# Substitutions in an antibody Fv against NAD kinase

The target was NAD kinase (nadK) from Syntrophomonas wolfei subsp. wolfei.

Target sequence: MKIILVNNRFKENTEKKAQEIAGQLSALNVEVIIDNGLDEPYAGTVDFIMVLGGDGTMLRAARRYGQRAIPVLGVNMGTVGFLSNIEINELAEYLPLILREEYSLEARMMLEVAVFQQQSLLTRVFCLNELLLRSNSPRMLSFALEISGQKLEPYRGDGLIVSTTTGSTAYSLSAGGPIADPQLDAFIVTPVASHIINKRPLVVSPEREISLHLLEEREAIIGIDGQIKMDFGAENRVLIKRAPHPLLMVNLKAKPFFTSIDRSLQRQ

Starting Fv, numbered sequentially along each chain: VH: QVQLQQWGAGLLKPSETLSLTCAVYGGSFSGYYWSWIRQPPGKGLEWIGTIYHEGSTNYNPSLKSRVTISVETSKNQFSLKLSSVTAADTAVYYCAREGFLHWSPYGMDVWGRGTLVTVSS VL: DIEMTQSPDSLAVSLGERATINCRSSQSVLYSSFNKNYLAWYQQNPGQPPKLLIYWASTRESGVPDRFSGSGSGTDFTLTISSLQAEDVAVYYCQQYYTTPRTFGQGTKVEIK

Computed backbone of the complex, before any changes:
């Protein structure tokens, strides 16, 4: 059995704990690959991914490994979020179940985000929460949104968020989007400080293709999960689709979404 | 190891349609861009166009009015049609895979062996 | 269109000596957000398809000998063969894949002196 252990390289406590857990797993003849974010993603075959940290560390793991259809377990190291399943002090209790593969999986939709320079692919990035288009200057953006080739009336404002249902409790919520059940597959399209009165958040079928481009020369930014930034200009387009594979989140401990909403949001 | 096999008619008369097929073996078809490139005898390389596995295309503007690239995903194949050929279209035609790594493209990492297409004068 | 200009058009080098090929693009091919130059180098032996040597300006493709190296950024790029071998006699092409159309340099023929 081979496991990737993902931690945050800037947290000394998580690095020490990752080494300790790797030792425990090695003693059980489990091969462990540590991904602290410094190196390229591990390219070889693995059976399981364990994420030590908060939602930010999970977002990075999802971008790196989410398309491989590998079970991913979130292990909380302090701050309660939406993406951890168990606490670090419970890991020893659940480890036998992990090794025997006695757990359920919850599928979480991801976005596939492709950015183009005049129809040439510049990048394709996967994300768990959202894409943000925003102005990189004091001036508002004027931009076009197309949904499966249907051109909406132009947008004018600070930007736009295209979120998964998992991301509905992140930046989309702060911008006025709805909280969505993360078991649903959908896009949530939320304007940011729209100057156009009738631009309401949209909930869109995951089968749609969403395209964005600027209508005027402006300096803009594409943000991915609040962690990756890309320059975006008038010669660029971005295409957003449902990713080919969902993130397969391991469920060892029941965490009822609706009864925990207020507690989880208070920690944001 | 990924391999590309290509086939099609190698001798055409003016005004005919060039038709070539490329099949992908030993690797994934999904998640890659698939390209056609040509090389006239003794000359350099010219990119013809690229198709993404879901069917979206990007064509060289100099050929766009005559070129169609299509995909048959169930067979792991993609094809080139170039209409209204002339002697200027005589070239070796290559299919190629455009590689992708760490969220970034990195050029054409797998090539077919090429097909010489001669358009009679 | 981004024009790719190689120099020299041909180059004769003694076995074991250094060969240097330059490539200039008419516009930057740097994707600054990821700090990657979308530039590749190909080798084409007679009667063969092109073979990828270098991508992102300086990254060697798997299986390419260490004597091949790429350098440069933005608009100016160099392919270096540190110690020319007999099998390195070929035509070498640079190519940008930053924007449409994708374009190749005119090629540089490398021969043994």
């Amino acid at each position: 059995m081979k496991i990737i252990l993902v931690n945050n390289r800037f947290k000394e406590n998580t690095e020490k704990k990752a080494q300790e857990i790797a030792g425990q797993l090695s003693a059980l003849n489990v091969e462990v690959i540590i991904d602290n974010g410094l190196d390229e993603p591990y390219a070889g075959t693995v059976d399981f991914i364990m994420v030590l940290g908060g939602d930010g560390t999970m977002l990075r793991a999802a971008r790196r490994y989410g398309q491989r259809a590998i079970p991913v377990l979130g292990v909380n190291m302090g701050t309660v979020g939406f993406l951890s399943n168990i606490e670090i002090n419970e890991l020893a209790e659940y480890l036998p179940l992990i090794l025997r593969e006695e757990y359920s999986l919850e599928a979480r939709m991801m976005l596939e985000v492709a950015v183009f320079q005049q129809q040439s692919l510049l990048t394709r990035v996967f994300c768990l929460n959202e894409l943000l288009l925003r102005s990189n200057s004091p001036r508002m953006l004027s931009f076009a949104l197309e949904i499966s080739g249907q051109k909406l009336e132009p947008y004018r404002g600070d930007g736009l968020i295209v979120s998964t249902t998992t991301g509905s409790t992140a930046y989309s919520l702060s911008a006025g989007g709805p909280i969505a059940d993360p078991q649903l597959d959908a896009f949530i399209v939320t304007p940011v400080a729209s100057h156009i009165i009738n631009k309401r958040p949209l909930v869109v079928s995951p089968e749609r293709e969403i395209s964005l481009h600027l209508l005027e020369e402006r300096e803009a930014i594409i943000g991915i999960d609040g962690q990756i930034k890309m320059d975006f200009g008038a010669e660029n387009r971005v295409l957003i689709k449902r990713a080919p594979h969902p993130l397969l989140m391991v469920n060892l401990k029941a965490k009822p979404f609706f009864t925990s909403i207020d507690r989880s949001l208070q920690r944001q | 190891q990924v391999q590309l096999q290509q086939w099609g008619a190698g001798l055409l008369k003016p005004s005919e349609t060039l038709s070539l097929t490329c099949a992908v073996y030993g690797g994934s078809f999904s998640g890659y861009y698939w390209s056609w490139i040509r090389q006239p005898p003794g000359k350099g390389l010219e990119w013809i166009g690229t198709i993404y596995h879901e069917g979206s295309t990007n064509y060289n503007p100099s050929l766009k009015s005559r070129v169609t690239i299509s995909v048959e995903t169930s067979k792991n194949q993609f094809s080139l049609k170039l209409s209204s050929v002339t002697a200027a279209d005589t070239a070796v035609y290559y299919c190629a895979r455009e590689g992708f790594l760490h969220w970034s493209p990195y050029g054409m990492d797998v090539w077919g062996r090429g097909t010489l297409v001669t358009v009679s004068s | 269109d981004i024009e790719m200009t190689q120099s020299p058009d041909s180059l004769a080098v003694s076995l074991g000596e250094r060969a240097t090929i330059n490539c200039r693009s008419s516009q930057s091919v740097l994707y600054s957000s990821f700090n990657k130059n979308y530039l590749a180098w190909y080798q084409q032996n007679p009667g063969q398809p092109p073979k990828l040597l270098i991508y992102w300006a300086s990254t060697r493709e798997s299986g390419v000998p260490d004597r091949f190296s790429g350098s440069g950024s933005g608009t100016d790029f160099t392919l270096t063969i540190s110690s020319l071998q007999a099998e390195d006699v070929a035509v070498y092409y640079c190519q940008q894949y930053y924007t449409t159309p994708r374009t190749f340099g005119q090629g540089t023929k490398v021969e043994i002196k």

All structures and binding outcomes were computed, not measured.

## Trial 1

Heavy H102->Y replaced a histidine contacting target E40 and P41, and light Y31->V a tyrosine lying against target L122 and T123. Compared with the parent sequence, the variant lost predicted affinity and was discarded. Heavy Y102 kept the histidine's contacts, whereas light V31 only grazed the target, making the lost light-chain ring the likelier cause.

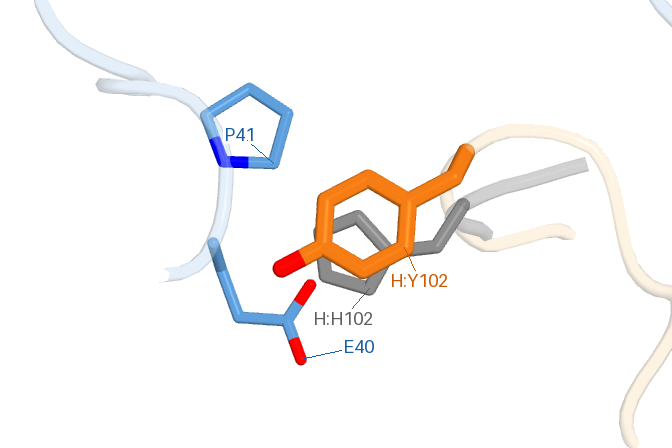
Heavy H102->Y by target E40 and P41, with the old side chain gray, the new orange and target residues blue. These views use one predicted model apiece and draw its polar contacts as dashes; the text follows the consensus of the predictions, so the two can differ.

## Trial 2

Heavy W103->E accompanied light Y31->E. The tryptophan had touched target R63 and V125, its backbone hydrogen-bonding to T123 and R124; the tyrosine had covered target L122 and T123. This variant was dropped, with far worse predicted binding. No reliable pose emerged, perhaps because carboxylates are costly to bury where aromatic rings once sat.

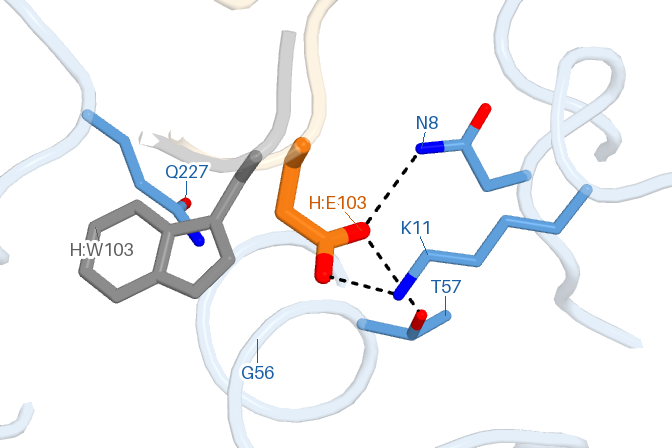
Heavy W103->E, the old binder overlaid on the new pose, with target N8, K11, G56, T57 and Q227.

## Trial 3

Heavy T50->E and S56->D made two CDR-H2 residues acidic; neither had touched the target consistently. Introducing them improved predicted binding, and the variant became the parent sequence. Neither acid made steady contact. Light T100 settled against target S120 while a few other contacts lapsed, leaving the gain unexplained.

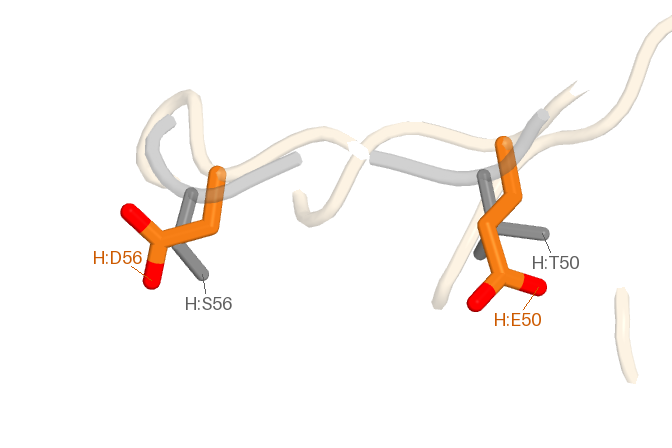
Heavy T50->E and S56->D, with no target residue near enough to draw.

## Trial 4

Heavy D56->S reverted a noncontacting residue, heavy F100->L removed a ring from target L121 and R124, and light F34->Y altered one resting on target T123, I228 and M230. The variant was predicted to bind less tightly than the parent sequence and was set aside. Heavy L100 retained only target R124. Light Y34 hydrogen-bonded to target T123 but left I228. Lost hydrophobic contact may have outweighed the new bond.

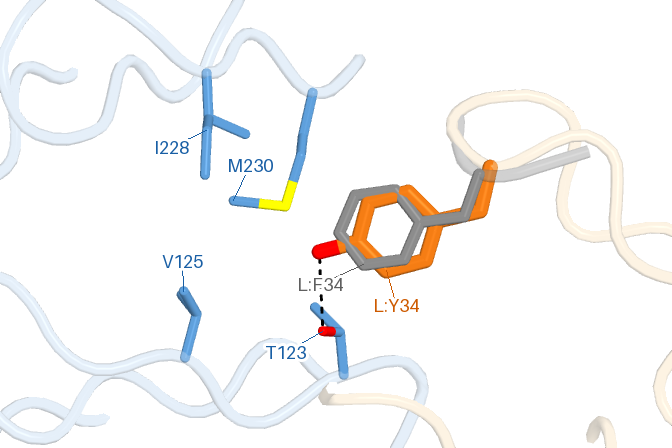
Light F34->Y with target T123, V125, I228 and M230.

## Trial 5

Heavy F100->L and light F34->Y changed the same two contacting rings, now alongside heavy L101->K, at a position without steady contact. Relative to the parent sequence, modelled affinity fell, and nothing was kept. Heavy K101 found no partner, L100 merely brushed target R124, and heavy W103 lost its hold on target T123 and V125, suggesting that CDR-H3 had shifted.

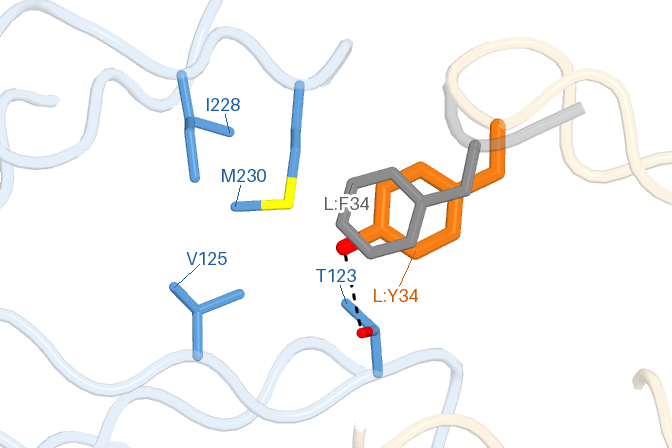
Light F34->Y beside target T123, V125, I228 and M230.

## Trial 6

Heavy F100->L, over target L121 and R124, was paired only with light F34->Y, over target T123, I228 and M230. The pair was rejected, as computed binding worsened. The tyrosine again bonded to target T123, but the leucine scarcely reached either former partner, probably lacking the ring's length and broad face.

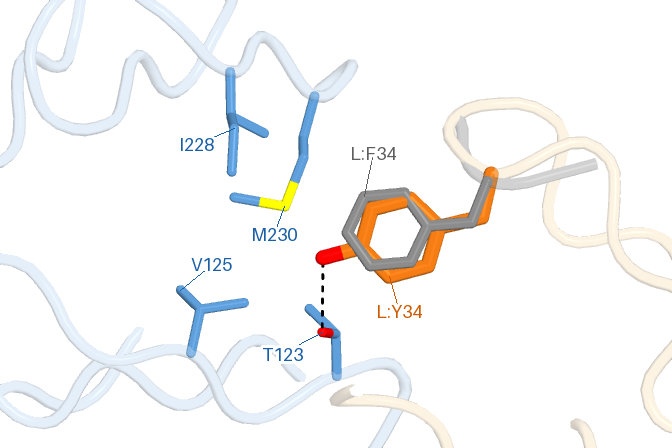
Light F34->Y near target T123, V125, I228 and M230.

## Trial 7

Heavy F100->L and light F34->Y were joined by heavy S104->T, whose serine had skimmed target L122. Introducing all three brought no real shift in predicted binding, so the parent sequence stood. Heavy T104 hydrogen-bonded to target T123, and heavy P105 leaned on target L121 and L122. As the only difference from trial 6, the threonine appeared to offset that pair's cost.

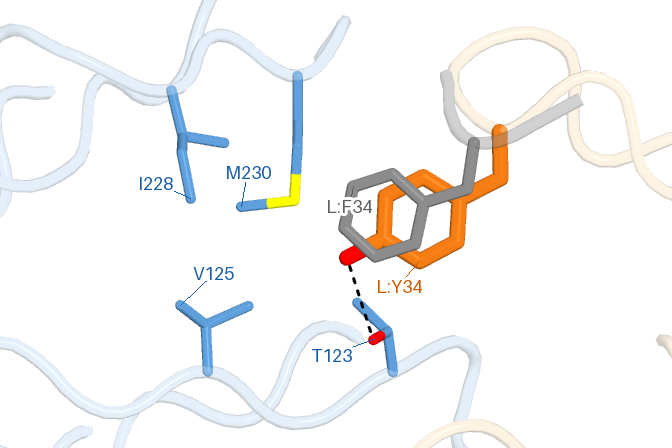
Light F34->Y among target T123, V125, I228 and M230.

## Trial 8

Heavy E50->Q, H102->Q and S104->T came with light S32->R and T100->L. Heavy E50 had lacked steady contact, heavy H102 and light T100 had rested on target E40 and S120 respectively, and heavy S104 and light S32 had grazed target L122 and D231.

The variant was predicted to bind slightly more tightly and became the parent sequence. Light L100 spanned target Q119 and S120, heavy Q102 stayed against target E40, and the other three made little or no contact. The leucine's wider reach may have helped, but no substitution was isolated.

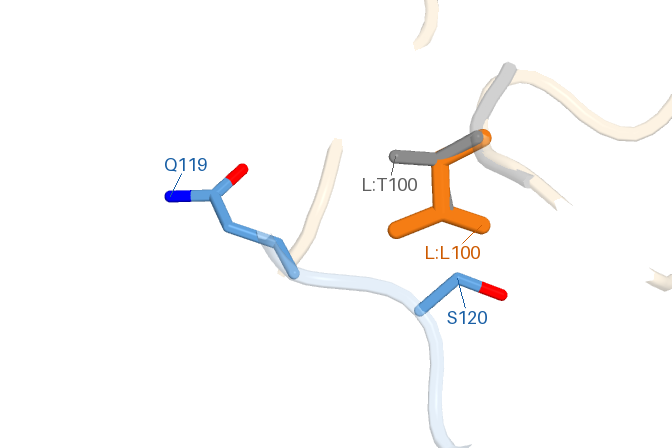
Light T100->L with target Q119 and S120.

## Trial 9

Light F34->Y alone added a hydroxyl to the ring against target T123 and M230. Compared with the parent sequence, predicted affinity was essentially unchanged, and the substitution was not kept. Both contacts survived, and a hydrogen bond to target T123 formed, perhaps only repaying the cost of stripping water from the hydroxyl.

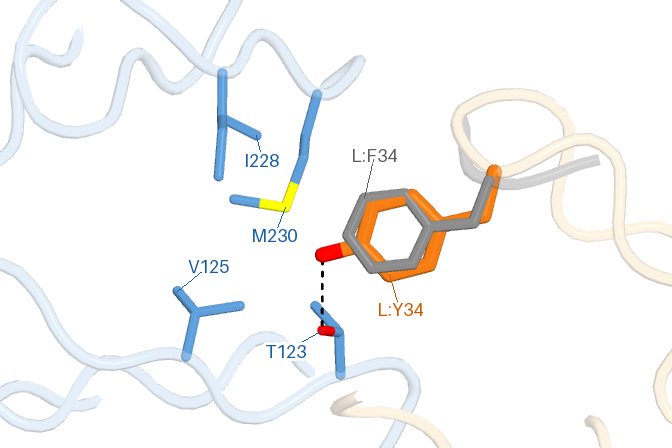
Light F34->Y alongside target T123, V125, I228 and M230.

## Trial 10

Light Y98->L replaced a CDR-L3 tyrosine that lay against target Q117 and L122 and bonded through its backbone to S120. The variant was dropped for weaker predicted binding. Only the backbone bond remained, and light Y31 and Y38 lost packing against target T123 and L122 respectively. The ring seemed to support a cluster of tyrosines as leucine could not.

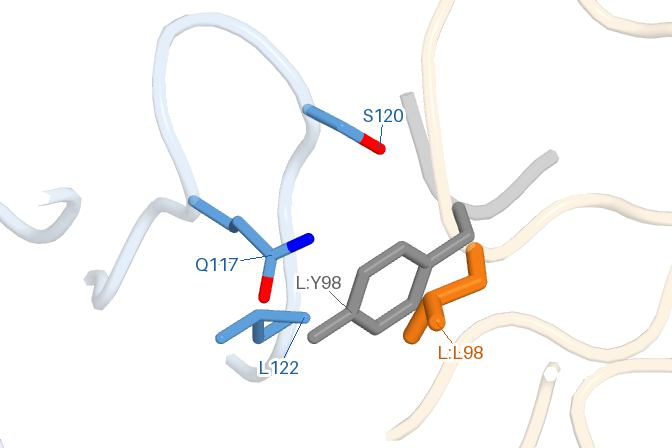
Light Y98->L with target Q117, S120 and L122.

## Trial 11

Heavy F100->L and L101->K changed the ring on target L121 and R124 and its noncontacting neighbor. Introducing them left modelled binding about level, and the parent sequence stayed. The leucine again made only glancing contact. Heavy T104 bonded to target T123 and heavy P105 met target L121, possibly compensating as in trial 7.

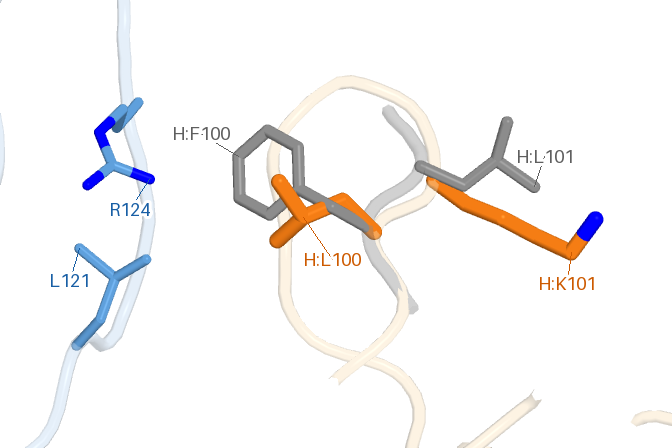
Heavy F100->L and L101->K with target L121 and R124.

## Trial 12

Heavy L101->K, at a position without steady contact, was combined with light F34->Y, over target T123 and M230. The variant was predicted to bind more tightly and became the parent sequence. Light Y34 added its bond to target T123, and the heavy G31 backbone regained one to target R124. Both bonds had also appeared in trial 9, so the lysine apparently made the difference here. It had no steady partner, and the contacts did not explain its effect.

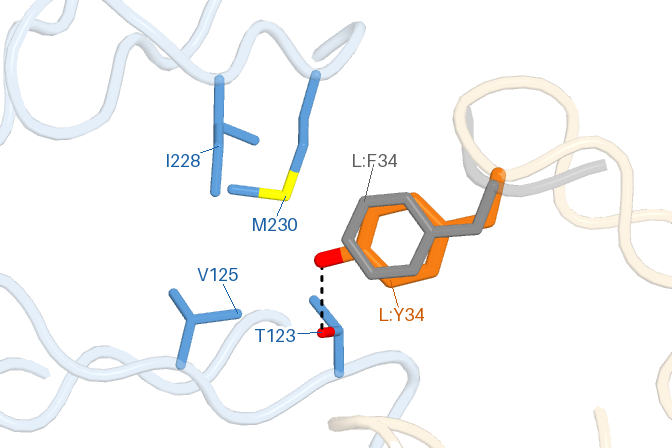
Light F34->Y with nearby target T123, V125, I228 and M230.

## Trial 13

Heavy F100->L, over target L121 and R124, came with light T99->K and L100->V. Light T99 had brushed target Q117 and S120, while light L100 had covered target Q119 and S120. Against the parent sequence, predicted affinity hardly changed, and none was kept. The valine preserved its position's contacts, and the lysine lay along target Q117, perhaps balancing the looser fit of heavy L100.

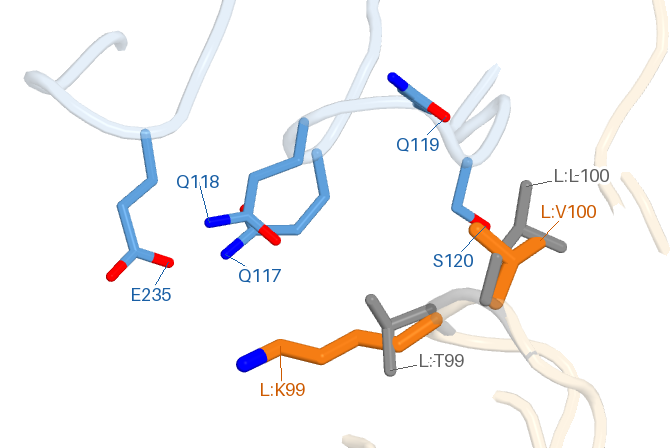
Light L100->V and T99->K with target Q117, Q118, Q119, S120 and E235.

## Trial 14

Heavy G31->Y and W103->H changed two residues whose backbones bonded to target R124. The tryptophan had also bonded to target T123 and packed against P41, R64, R124 and V125. The variant offered no predicted gain or loss and was not adopted. The backbone bonds persisted. Heavy H103 kept target V125 and added a hydrogen bond to the R124 backbone, while heavy Y31 reached target P244. These additions may have made up for the smaller ring.

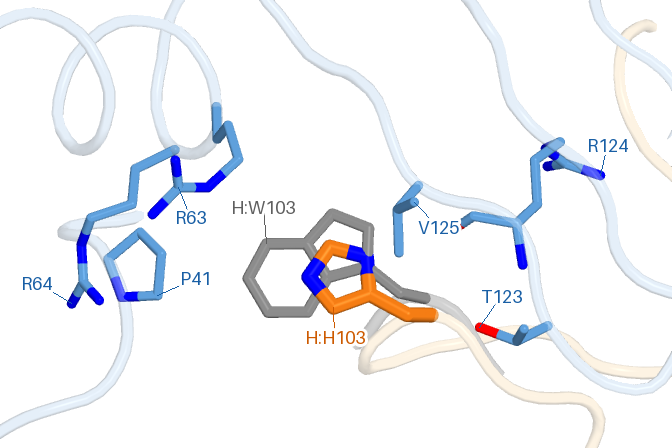
Heavy W103->H with target P41, R63, R64, T123, R124 and V125.

## The resulting design

The best design came from trial 12 and was predicted to bind far better than the start. It carried heavy T50->Q, S56->D, L101->K, H102->Q and S104->T, with light S32->R, F34->Y and T100->L.

Final sequence: VH: QVQLQQWGAGLLKPSETLSLTCAVYGGSFSGYYWSWIRQPPGKGLEWIGQIYHEGDTNYNPSLKSRVTISVETSKNQFSLKLSSVTAADTAVYYCAREGFKQWTPYGMDVWGRGTLVTVSS VL: DIEMTQSPDSLAVSLGERATINCRSSQSVLYRSYNKNYLAWYQQNPGQPPKLLIYWASTRESGVPDRFSGSGSGTDFTLTISSLQAEDVAVYYCQQYYTLPRTFGQGTKVEIK

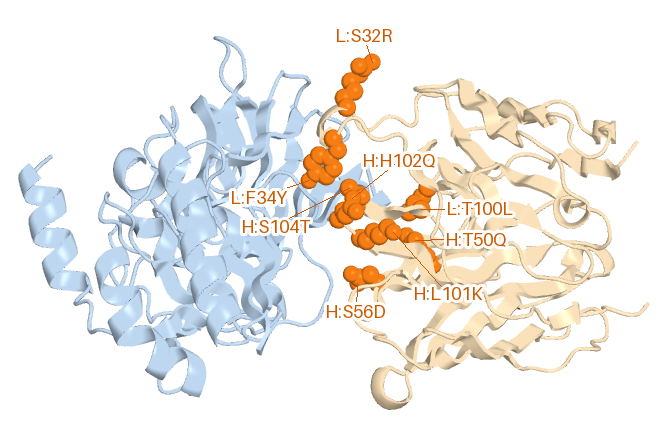
The final complex, with the target pale blue, the binder pale orange and side chains differing from the start as orange spheres.

## What the target wanted

The predictions favored aromatic side chains along the target strand from S120 to V125: heavy F100 over target L121 and R124, heavy W103 over target V125 with its backbone bonded to the strand, and light Y31, Y38 and Y98 around target L122. Light position 34 accepted either F or Y against target T123 and M230.

At the edges, the models favored keeping heavy E54 paired with target K241, and accepted L or V at light position 100 against target Q119 and S120. Heavy T104 and K101 each helped in a particular background, the lysine alongside heavy F100 and light Y34.

The predictions argued against trading rings for aliphatic or acidic side chains. Light Y98->L hurt by itself, both variants lacking light Y31 fared worse, and no variant with heavy F100->L improved. Heavy position 103 tolerated histidine, still aromatic, when paired with heavy Y31, whereas glutamates at heavy 103 and light 31 together gave the largest predicted loss.